# Design review: a minibinder for a Bacteroidota cell division inhibitor

The target was a cell division inhibitor from Bacteroidota.

Target sequence: MKKIIIILLGAMTTICCAKADGVNEATVTSFDLNRYMGLWYEIARFDSSFERGMTNVTAEYTLRENGTVRVDNSGERGGKRTHAIGKAKAAKPAVPGSLRVSFFLWFYAPYRVLMLGENYEYALVSSGEKYLWILSRTPKLEQSTLNKILAEAQRRGFDTNKLIFNQ

Starting binder sequence: DKFEEIMKKYFKKNLDELYFILNNMQMVLSSLESKKNPTKKDKREIRLLKVAIKMAKKLIKEMQ

In silico complex, binder last:
Amino acid sequence: MKKIIIILLGAMTTICCAKADGVNEATVTSFDLNRYMGLWYEIARFDSSFERGMTNVTAEYTLRENGTVRVDNSGERGGKRTHAIGKAKAAKPAVPGSLRVSFFLWFYAPYRVLMLGENYEYALVSSGEKYLWILSRTPKLEQSTLNKILAEAQRRGFDTNKLIFNQ
Amino acid sequence: DKFEEIMKKYFKKNLDELYFILNNMQMVLSSLESKKNPTKKDKREIRLLKVAIKMAKKLIKEMQ
Repeated sequence: MKKIIIILLGAMTTICCAKADGVNEATVTSFDLNRYMGLWYEIARFDSSFERGMTNVTAEYTLRENGTVRVDNSGERGGKRTHAIGKAKAAKPAVPGSLRVSFFLWFYAPYRVLMLGENYEYALVSSGEKYLWILSRTPKLEQSTLNKILAEAQRRGFDTNKLIFNQ
Repeated sequence: DKFEEIMKKYFKKNLDELYFILNNMQMVLSSLESKKNPTKKDKREIRLLKVAIKMAKKLIKEMQ
């Protein structure tokens, strides 16, 4: 009993250490920035007061010649469509799927691609433990695909009950 | 103060983007505050971001 409890605690401690230290934000091991460009629909995100009441939320990424990315985030609120233009570039140090994004002066937030469809048709993206997005090339995801993404987010330690799903 | 005047002008010029700018500022602040060993530069940026966030929130409230 004592040996079995110690071994189980050790294994649980390893798994719990990932959860106890926040979430696992390890990015995809292979990432083609060119293929990642284009239009993404926001399927879900963690609740945020700024997006409350916003619909048809999209992000459009355009690669510039200097290797940086133009970011065009857009959504509708009260019948008006608004756009915010930001910029993204590789994280330092460079890691596949690890970017940083700014919409305000020199202030960059992390942007981490955690999971990516084989054909870049969906993505799971985080920025620390408080910010999570599910993105898709189409406005809707098949339920089986969505369930796989949710399971991966849960395995990484994200509380998927906090996700708000766009229609 | 000079920073606040700069931010007031910036936000008023970028009203259409203000919601997204606020979200980005909050994400950056969250990232900085999660650091175990913040530098003096990190601490200054945290202070500036808190001021800017407060100003952006106030402006959004006034627009509604």

All structures and changes in binding described here were computed, and none was confirmed by measurement.

## Around the target's aromatic loop

Trial 1 gave the starting binder phenylalanine in place of Tyr10, which touched target Phe104, and histidine in place of Asn24, which hydrogen-bonded to the target backbone at Val101 and Phe103. Predicted affinity increased, and this variant became the incumbent, the design on which further substitutions were made. Phe10 kept the old contact, while His24 bonded to the backbone of target Phe103 and Phe107 and leaned on Phe104. Bridging that loop may have helped, though neither substitution was tested alone.

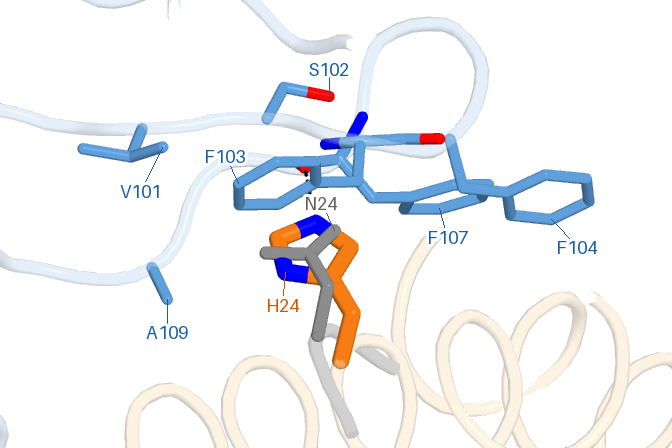
Histidine in place of binder Asn24 near target Phe103 and Phe107, with the old side chain gray, the new one orange and target residues blue. The close-ups each come from a single predicted structure, whose polar contacts are dashed; the description keeps to bonds found in a majority of the models.

In trial 2, the binder received tryptophan in place of Phe11, which rested on target Phe104, and valine in place of Leu48, which grazed target Trp106 and Phe107. Computed binding went down. Val48 met target Phe107, but Trp11 found no lasting contact, suggesting that the larger ring fitted poorly.

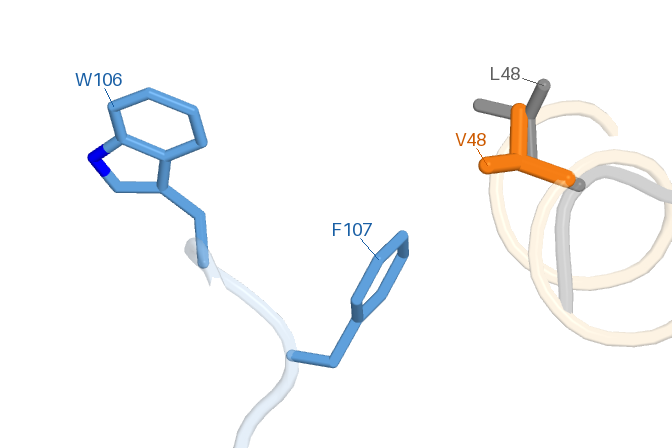
Valine in place of binder Leu48, beside target Trp106 and Phe107.

Trial 3 put glutamate in place of binder Asp16, which formed a salt bridge with target Arg77, and serine in place of Val28, which sat against target Phe107, Tyr108 and Ala109. The variant was predicted to bind more weakly than the incumbent. Glu16 paired with target Lys80 instead, and Ser28 hydrogen-bonded to the backbone of target Tyr108. That bond may have been poor compensation for valine's nonpolar packing.

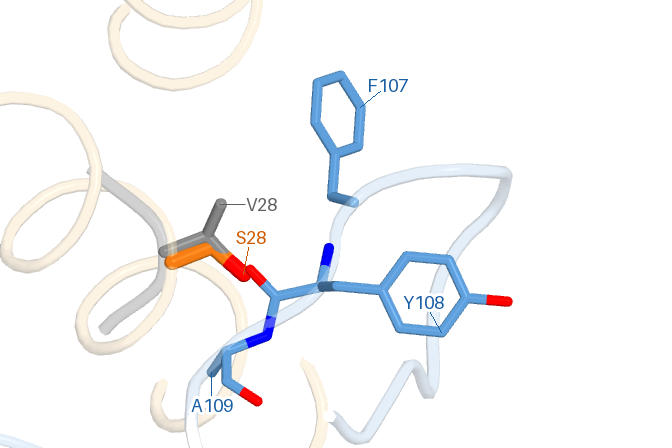
Serine in place of binder Val28, with target Phe107, Tyr108 and Ala109.

## The face of the binder's central helix

Trial 4 combined valine in place of binder Met27, which contacted target Ala109, Tyr131 and Trp133, with phenylalanine in place of Glu45, a third-helix neighbor of target Phe107. The pair was predicted to be harmful. Phe45 added a contact with target Trp106, but Val27 no longer reached target Trp133 and was probably too short for the site.

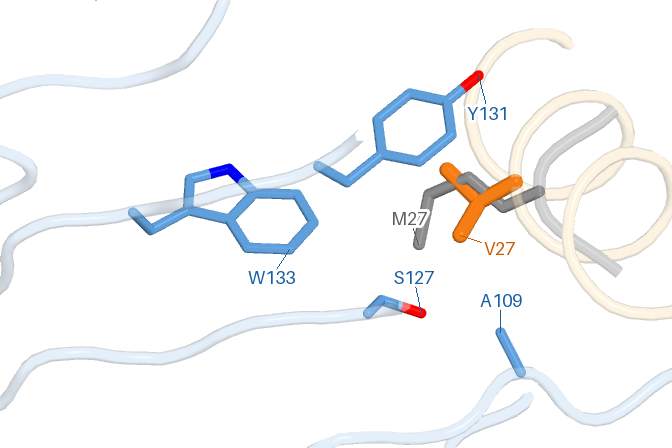
Valine in place of binder Met27, with target Ala109, Tyr131 and Trp133.

Trial 5 introduced valine in place of binder Phe20, which touched target Phe50, Asn73, Ala84 and Phe103, and phenylalanine in place of Val28, which faced target Phe107 through Ala109. Predicted affinity decreased sharply. The complex could not be modelled reliably, so crowding by the new ring was only a possible explanation.

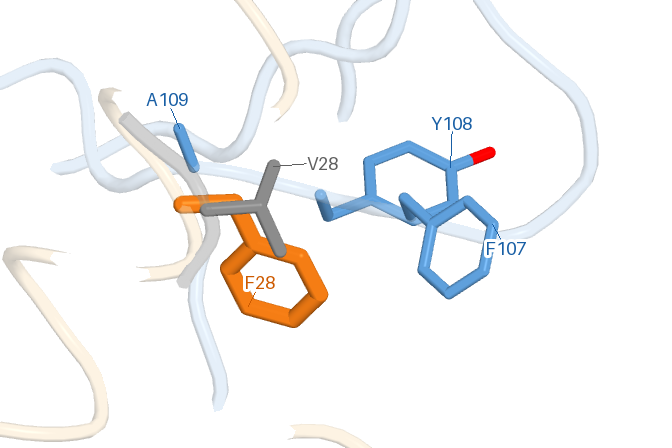
Phenylalanine in place of binder Val28, with target Phe107, Tyr108 and Ala109.

Trial 6 revisited the same two contact sites, with valine in place of binder Phe20 and tyrosine in place of Val28. Computed binding again went far down. Val20 kept all its predecessor's partners except target Asn73, and Tyr28 still met target Phe107 through Ala109. Elsewhere, binder Met7 and His24 lost their packing with target Phe104, and the salt bridge to target Arg77 disappeared. A bulky ring at position 28 may have shifted the binder.

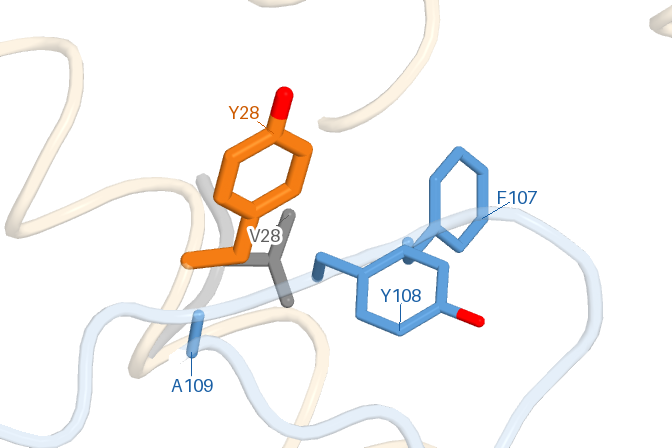
Tyrosine in place of binder Val28, beside target Phe107, Tyr108 and Ala109.

In trial 7, the binder carried isoleucine in place of Phe3, which touched target Trp106, and methionine in place of His24, which bonded to the backbone of target Phe103 and Phe107. It was predicted to bind much more weakly. No trustworthy arrangement emerged, but methionine's inability to make histidine's hydrogen bonds was a plausible cause.

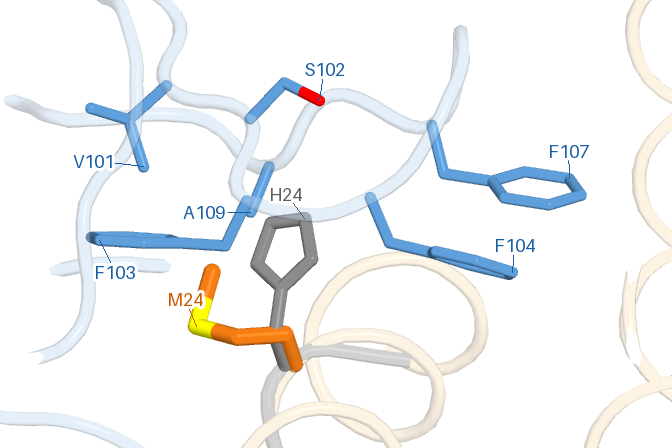
Methionine in place of binder His24, with target Phe103, Phe104 and Phe107.

## The binder's first loop and neighboring helices

Trial 8 placed serine in place of binder Glu17, a loop residue that brushed target His83, and valine in place of Phe20, which contacted target Phe50, Asn73, Ala84 and Phe103. Predicted affinity was about unchanged, and the incumbent stayed. Ser17 had no stable partner, Val20 retained three of the four, and the salt bridge to target Arg77 was lost. Unless serine masked a penalty, valine was tolerated, which pointed to the rings at position 28 as the main problem in trials 5 and 6.

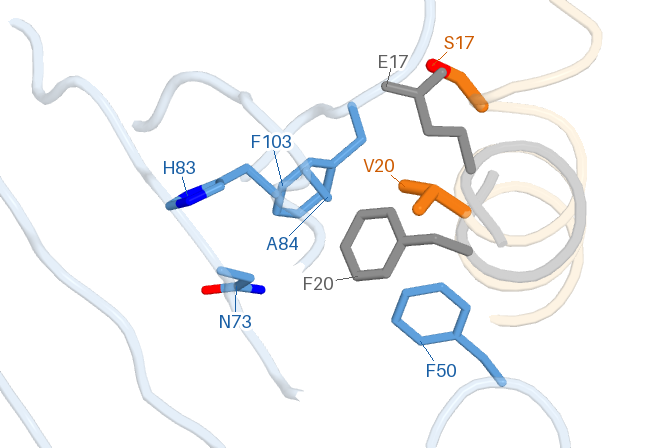
Valine in place of binder Phe20 and serine in place of Glu17, near target Phe50, His83 and Ala84.

Trial 9 used glycine in place of binder Asp16, which paired with target Arg77 and touched Thr82, and lysine in place of Glu45, which lay against target Phe107. Computed binding went up substantially, making this the new incumbent. Gly16 only skimmed target Thr82, and Lys45 kept the contact with target Phe107. Binder Phe10, Tyr19 and Phe20 gained contacts with target Leu105, Arg77 and Met54, respectively. A more flexible loop may have let the helices settle, or lysine may have suited the aromatic surface better than glutamate did.

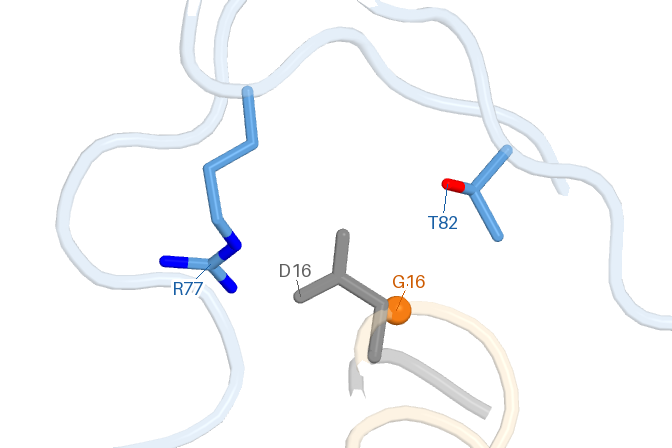
Glycine in place of binder Asp16, with target Arg77 and Thr82.

Trial 10 tested methionine in place of binder Phe3, by then touching target Phe104, Trp106 and Phe107, and leucine in place of Ile21, which also met target Phe104. Predicted affinity decreased. Leu21 preserved its contact, whereas Met3 held none consistently, so the loss of ring-to-ring packing was the likelier cause.

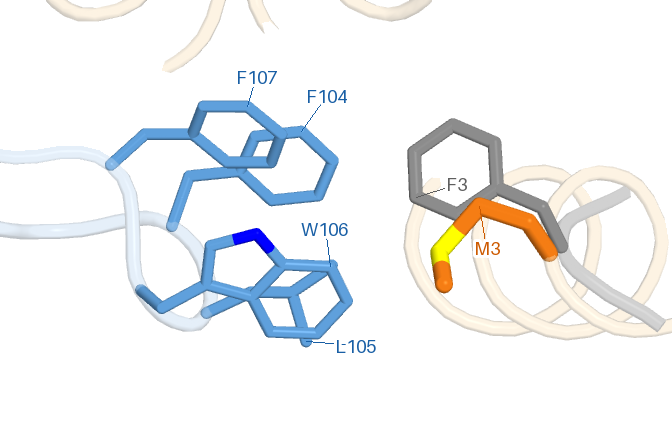
Methionine in place of binder Phe3, near target Phe104, Trp106 and Phe107.

Trial 11 restored asparagine in place of binder His24, which bridged the backbone of target Phe103 and Phe107, and added phenylalanine in place of Leu48, which touched target Phe107. Together they were predicted to be very harmful. Asn24 bonded to the target backbone at Val101, Phe103 and Phe104, but not Phe107. Phe48 spread across target Phe104, Leu105 and Phe107, while binder Phe3 lost target Trp106 and binder Ile6 lost target Leu105. Either the missing histidine or displacement of the first helix could have been responsible.

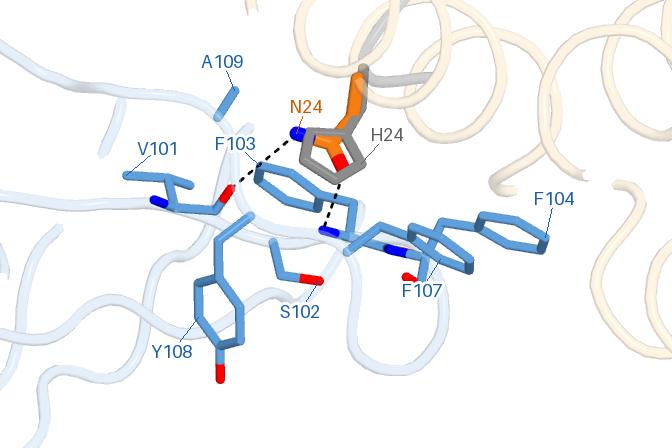
Asparagine in place of binder His24, with target Val101, Phe103, Phe104 and Phe107.

In trial 12, the binder took glycine in place of Glu17, then resting on target Thr82, and isoleucine in place of Met27, which contacted target Ala109, Tyr131 and Trp133. It was predicted to bind more tightly and became the incumbent. Gly17 lightly brushed target His83 and Ala84, and Ile27 kept all of methionine's partners. The contacts did not explain the gain, though a less flexible side chain at position 27 or a freer loop might have contributed.

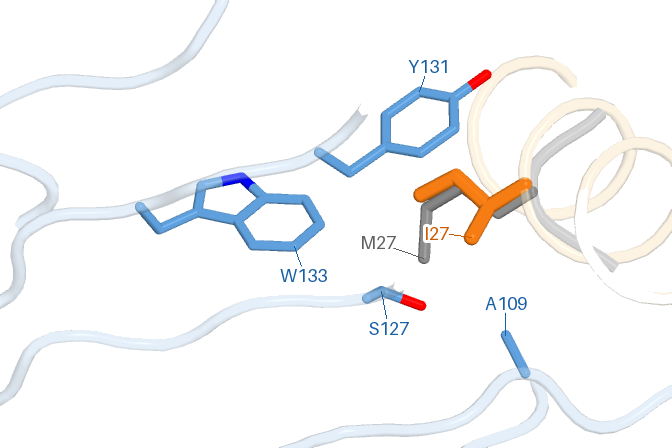
Isoleucine in place of binder Met27, beside target Ala109, Tyr131 and Trp133.

## Surfaces at target Phe104, Phe50 and Tyr131

Trial 13 put tyrosine in place of binder Phe10, which lay on target Phe104 and Leu105, and valine in place of Ile21, another neighbor of target Phe104. Computed binding went down. Both new residues still touched target Phe104, but Tyr10 exchanged the contact with target Leu105 for a hydrogen bond to the Phe103 backbone. That bond may not have repaid the cost of taking a hydroxyl out of water, and the smaller valine may also have packed less well.

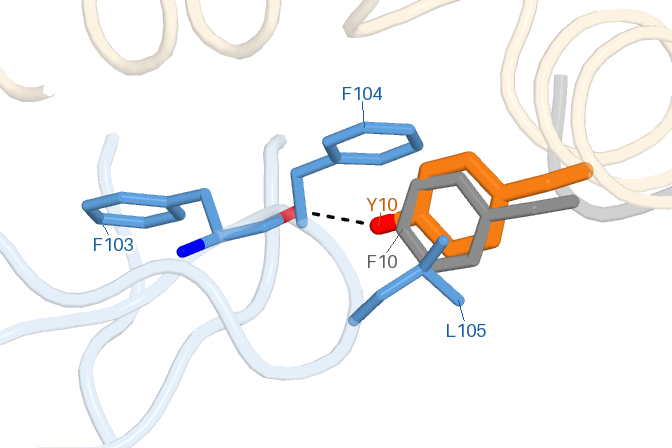
Tyrosine in place of binder Phe10, with target Phe103, Phe104 and Leu105.

Trial 14 repeated tyrosine in place of binder Phe10, at the same site, with glutamate in place of Gln26, which touched target Phe50. The decrease in predicted affinity was large. Tyr10 made the same exchange, Glu26 left target Phe50 and only grazed Tyr131, and binder Phe3 lost target Phe104. A negative charge beside these aromatic rings may have added to any cost of the tyrosine.

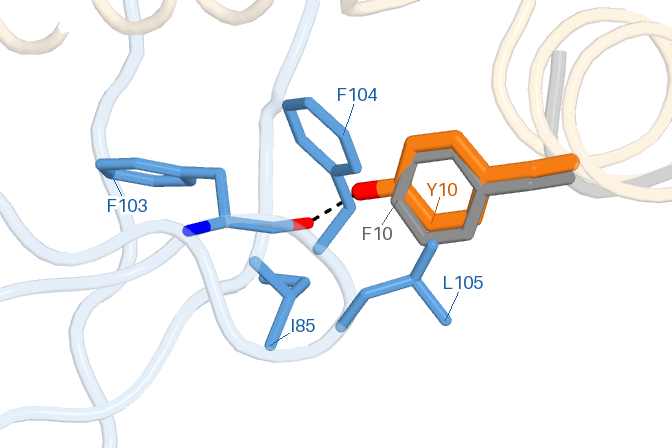
Tyrosine in place of binder Phe10, near target Ile85, Phe103, Phe104 and Leu105.

Trial 15 paired tyrosine in place of binder Ile27, which met target Ala109, Tyr131 and Trp133, with phenylalanine in place of Val28, which met target Phe107 through Ala109. This variant was predicted to bind far more weakly. Its position on the target was too uncertain for contacts to be read, but two adjacent rings probably exceeded the available space.

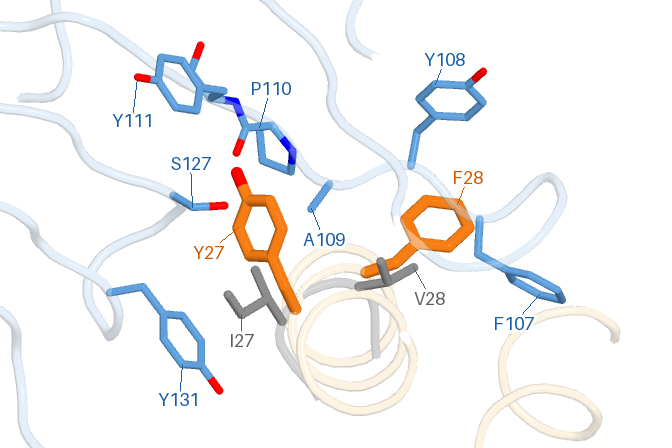
Tyrosine in place of binder Ile27 and phenylalanine in place of Val28, overlaid on the incumbent's pose near target Phe107, Ala109 and Tyr131.

Trial 16 joined tyrosine in place of binder Phe10, the partner of target Phe104 and Leu105, with arginine in place of Lys45, which lay along target Phe107. Computed binding went down steeply. Tyr10 again bonded to the target backbone, and Arg45 additionally reached target Trp106. However, binder Phe3 lost target Phe104 and Trp106, and binder Ile6 lost target Leu105, suggesting that the first helix had loosened.

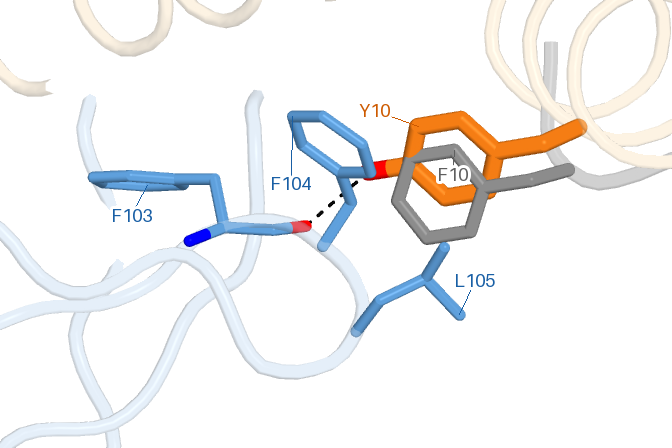
Tyrosine in place of binder Phe10, alongside target Phe103, Phe104 and Leu105.

Trial 17 brought tryptophan in place of binder Phe11, which touched target Phe104, and tyrosine in place of Leu22, which touched target Phe50. The combination was predicted to be harmful. Tyr22 kept its partner, but Trp11 again lacked a persistent one, and binder Phe3, Phe10 and Ile21 each lost a contact with the target's aromatic loop. As in trial 2, tryptophan seemed too bulky.

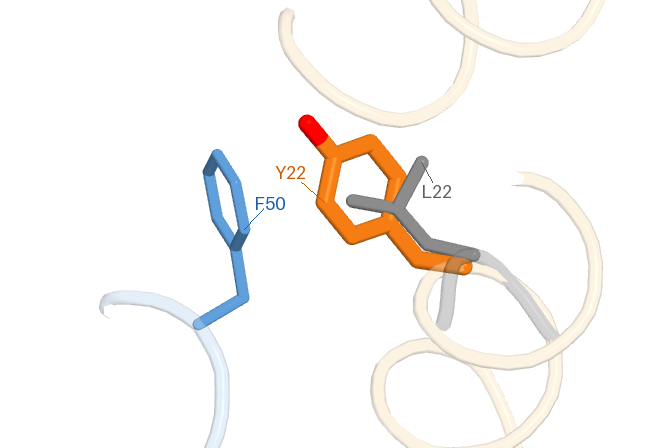
Tyrosine in place of binder Leu22, beside target Phe50.

Trial 18 set histidine in place of binder Ile27, which contacted target Ala109, Tyr131 and Trp133, and alanine in place of Leu49, which contacted target Phe104 and Phe107. Predicted affinity decreased greatly. Without a dependable model of the complex, the cause remained uncertain, although both a polar ring at a nonpolar site and a truncated side chain could have weakened packing.

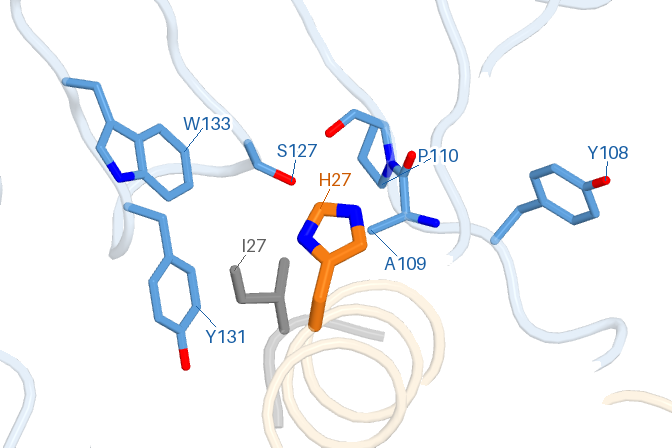
Histidine in place of binder Ile27, overlaid on the incumbent's pose near target Ala109, Tyr131 and Trp133.

## The interface as a whole

The best design was the incumbent from trial 12, which was predicted to bind far more tightly than the starting binder and had a confidently modelled interface. Its substituted residues were Phe10, Gly16, Gly17, His24, Ile27 and Lys45.

Final binder sequence: DKFEEIMKKFFKKNLGGLYFILNHMQIVLSSLESKKNPTKKDKRKIRLLKVAIKMAKKLIKEMQ

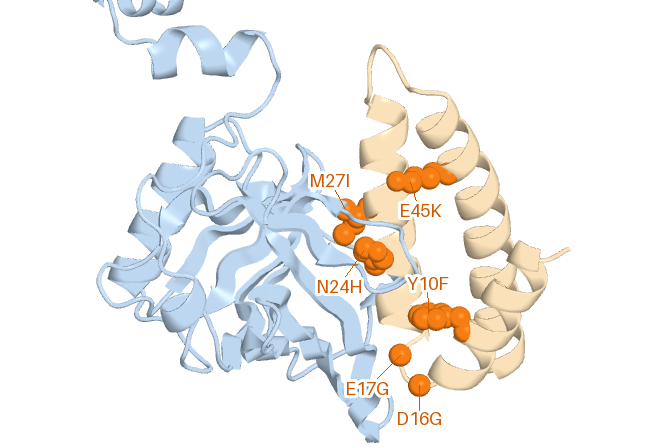
The final complex, with the target pale blue, the binder pale orange and side chains that differ from the start as orange spheres.

The predictions favored a binder that surrounded the target's loop from Phe103 to Tyr108 with nonpolar side chains. Binder Phe3, Ile6, Phe10 and Phe11 supplied these from the first helix, Ile21 and Met25 from the second, and Leu48, Leu49 and Ala52 from the third. On the central helix, the preferred residues were histidine at 24 to bond with the loop's backbone, a medium-sized aliphatic residue at 27 to reach target Trp133, and a small nonpolar one at 28. Binder Tyr19, Leu22, Asn23 and Gln26 covered target Phe50. Glycines at binder positions 16 and 17 and lysine at 45 accompanied predicted gains, while the ring at 20 and the salt bridge to target Arg77 appeared dispensable.

Because substitutions came in pairs, each single-position preference remained an inference. Within that limit, the predictions favored avoiding rings at binder positions 27 and 28, tyrosine at 10, tryptophan at 11 and replacement of Phe3 or His24. They also favored keeping nonpolar packing on the target's aromatic loop over trading it for another hydrogen bond.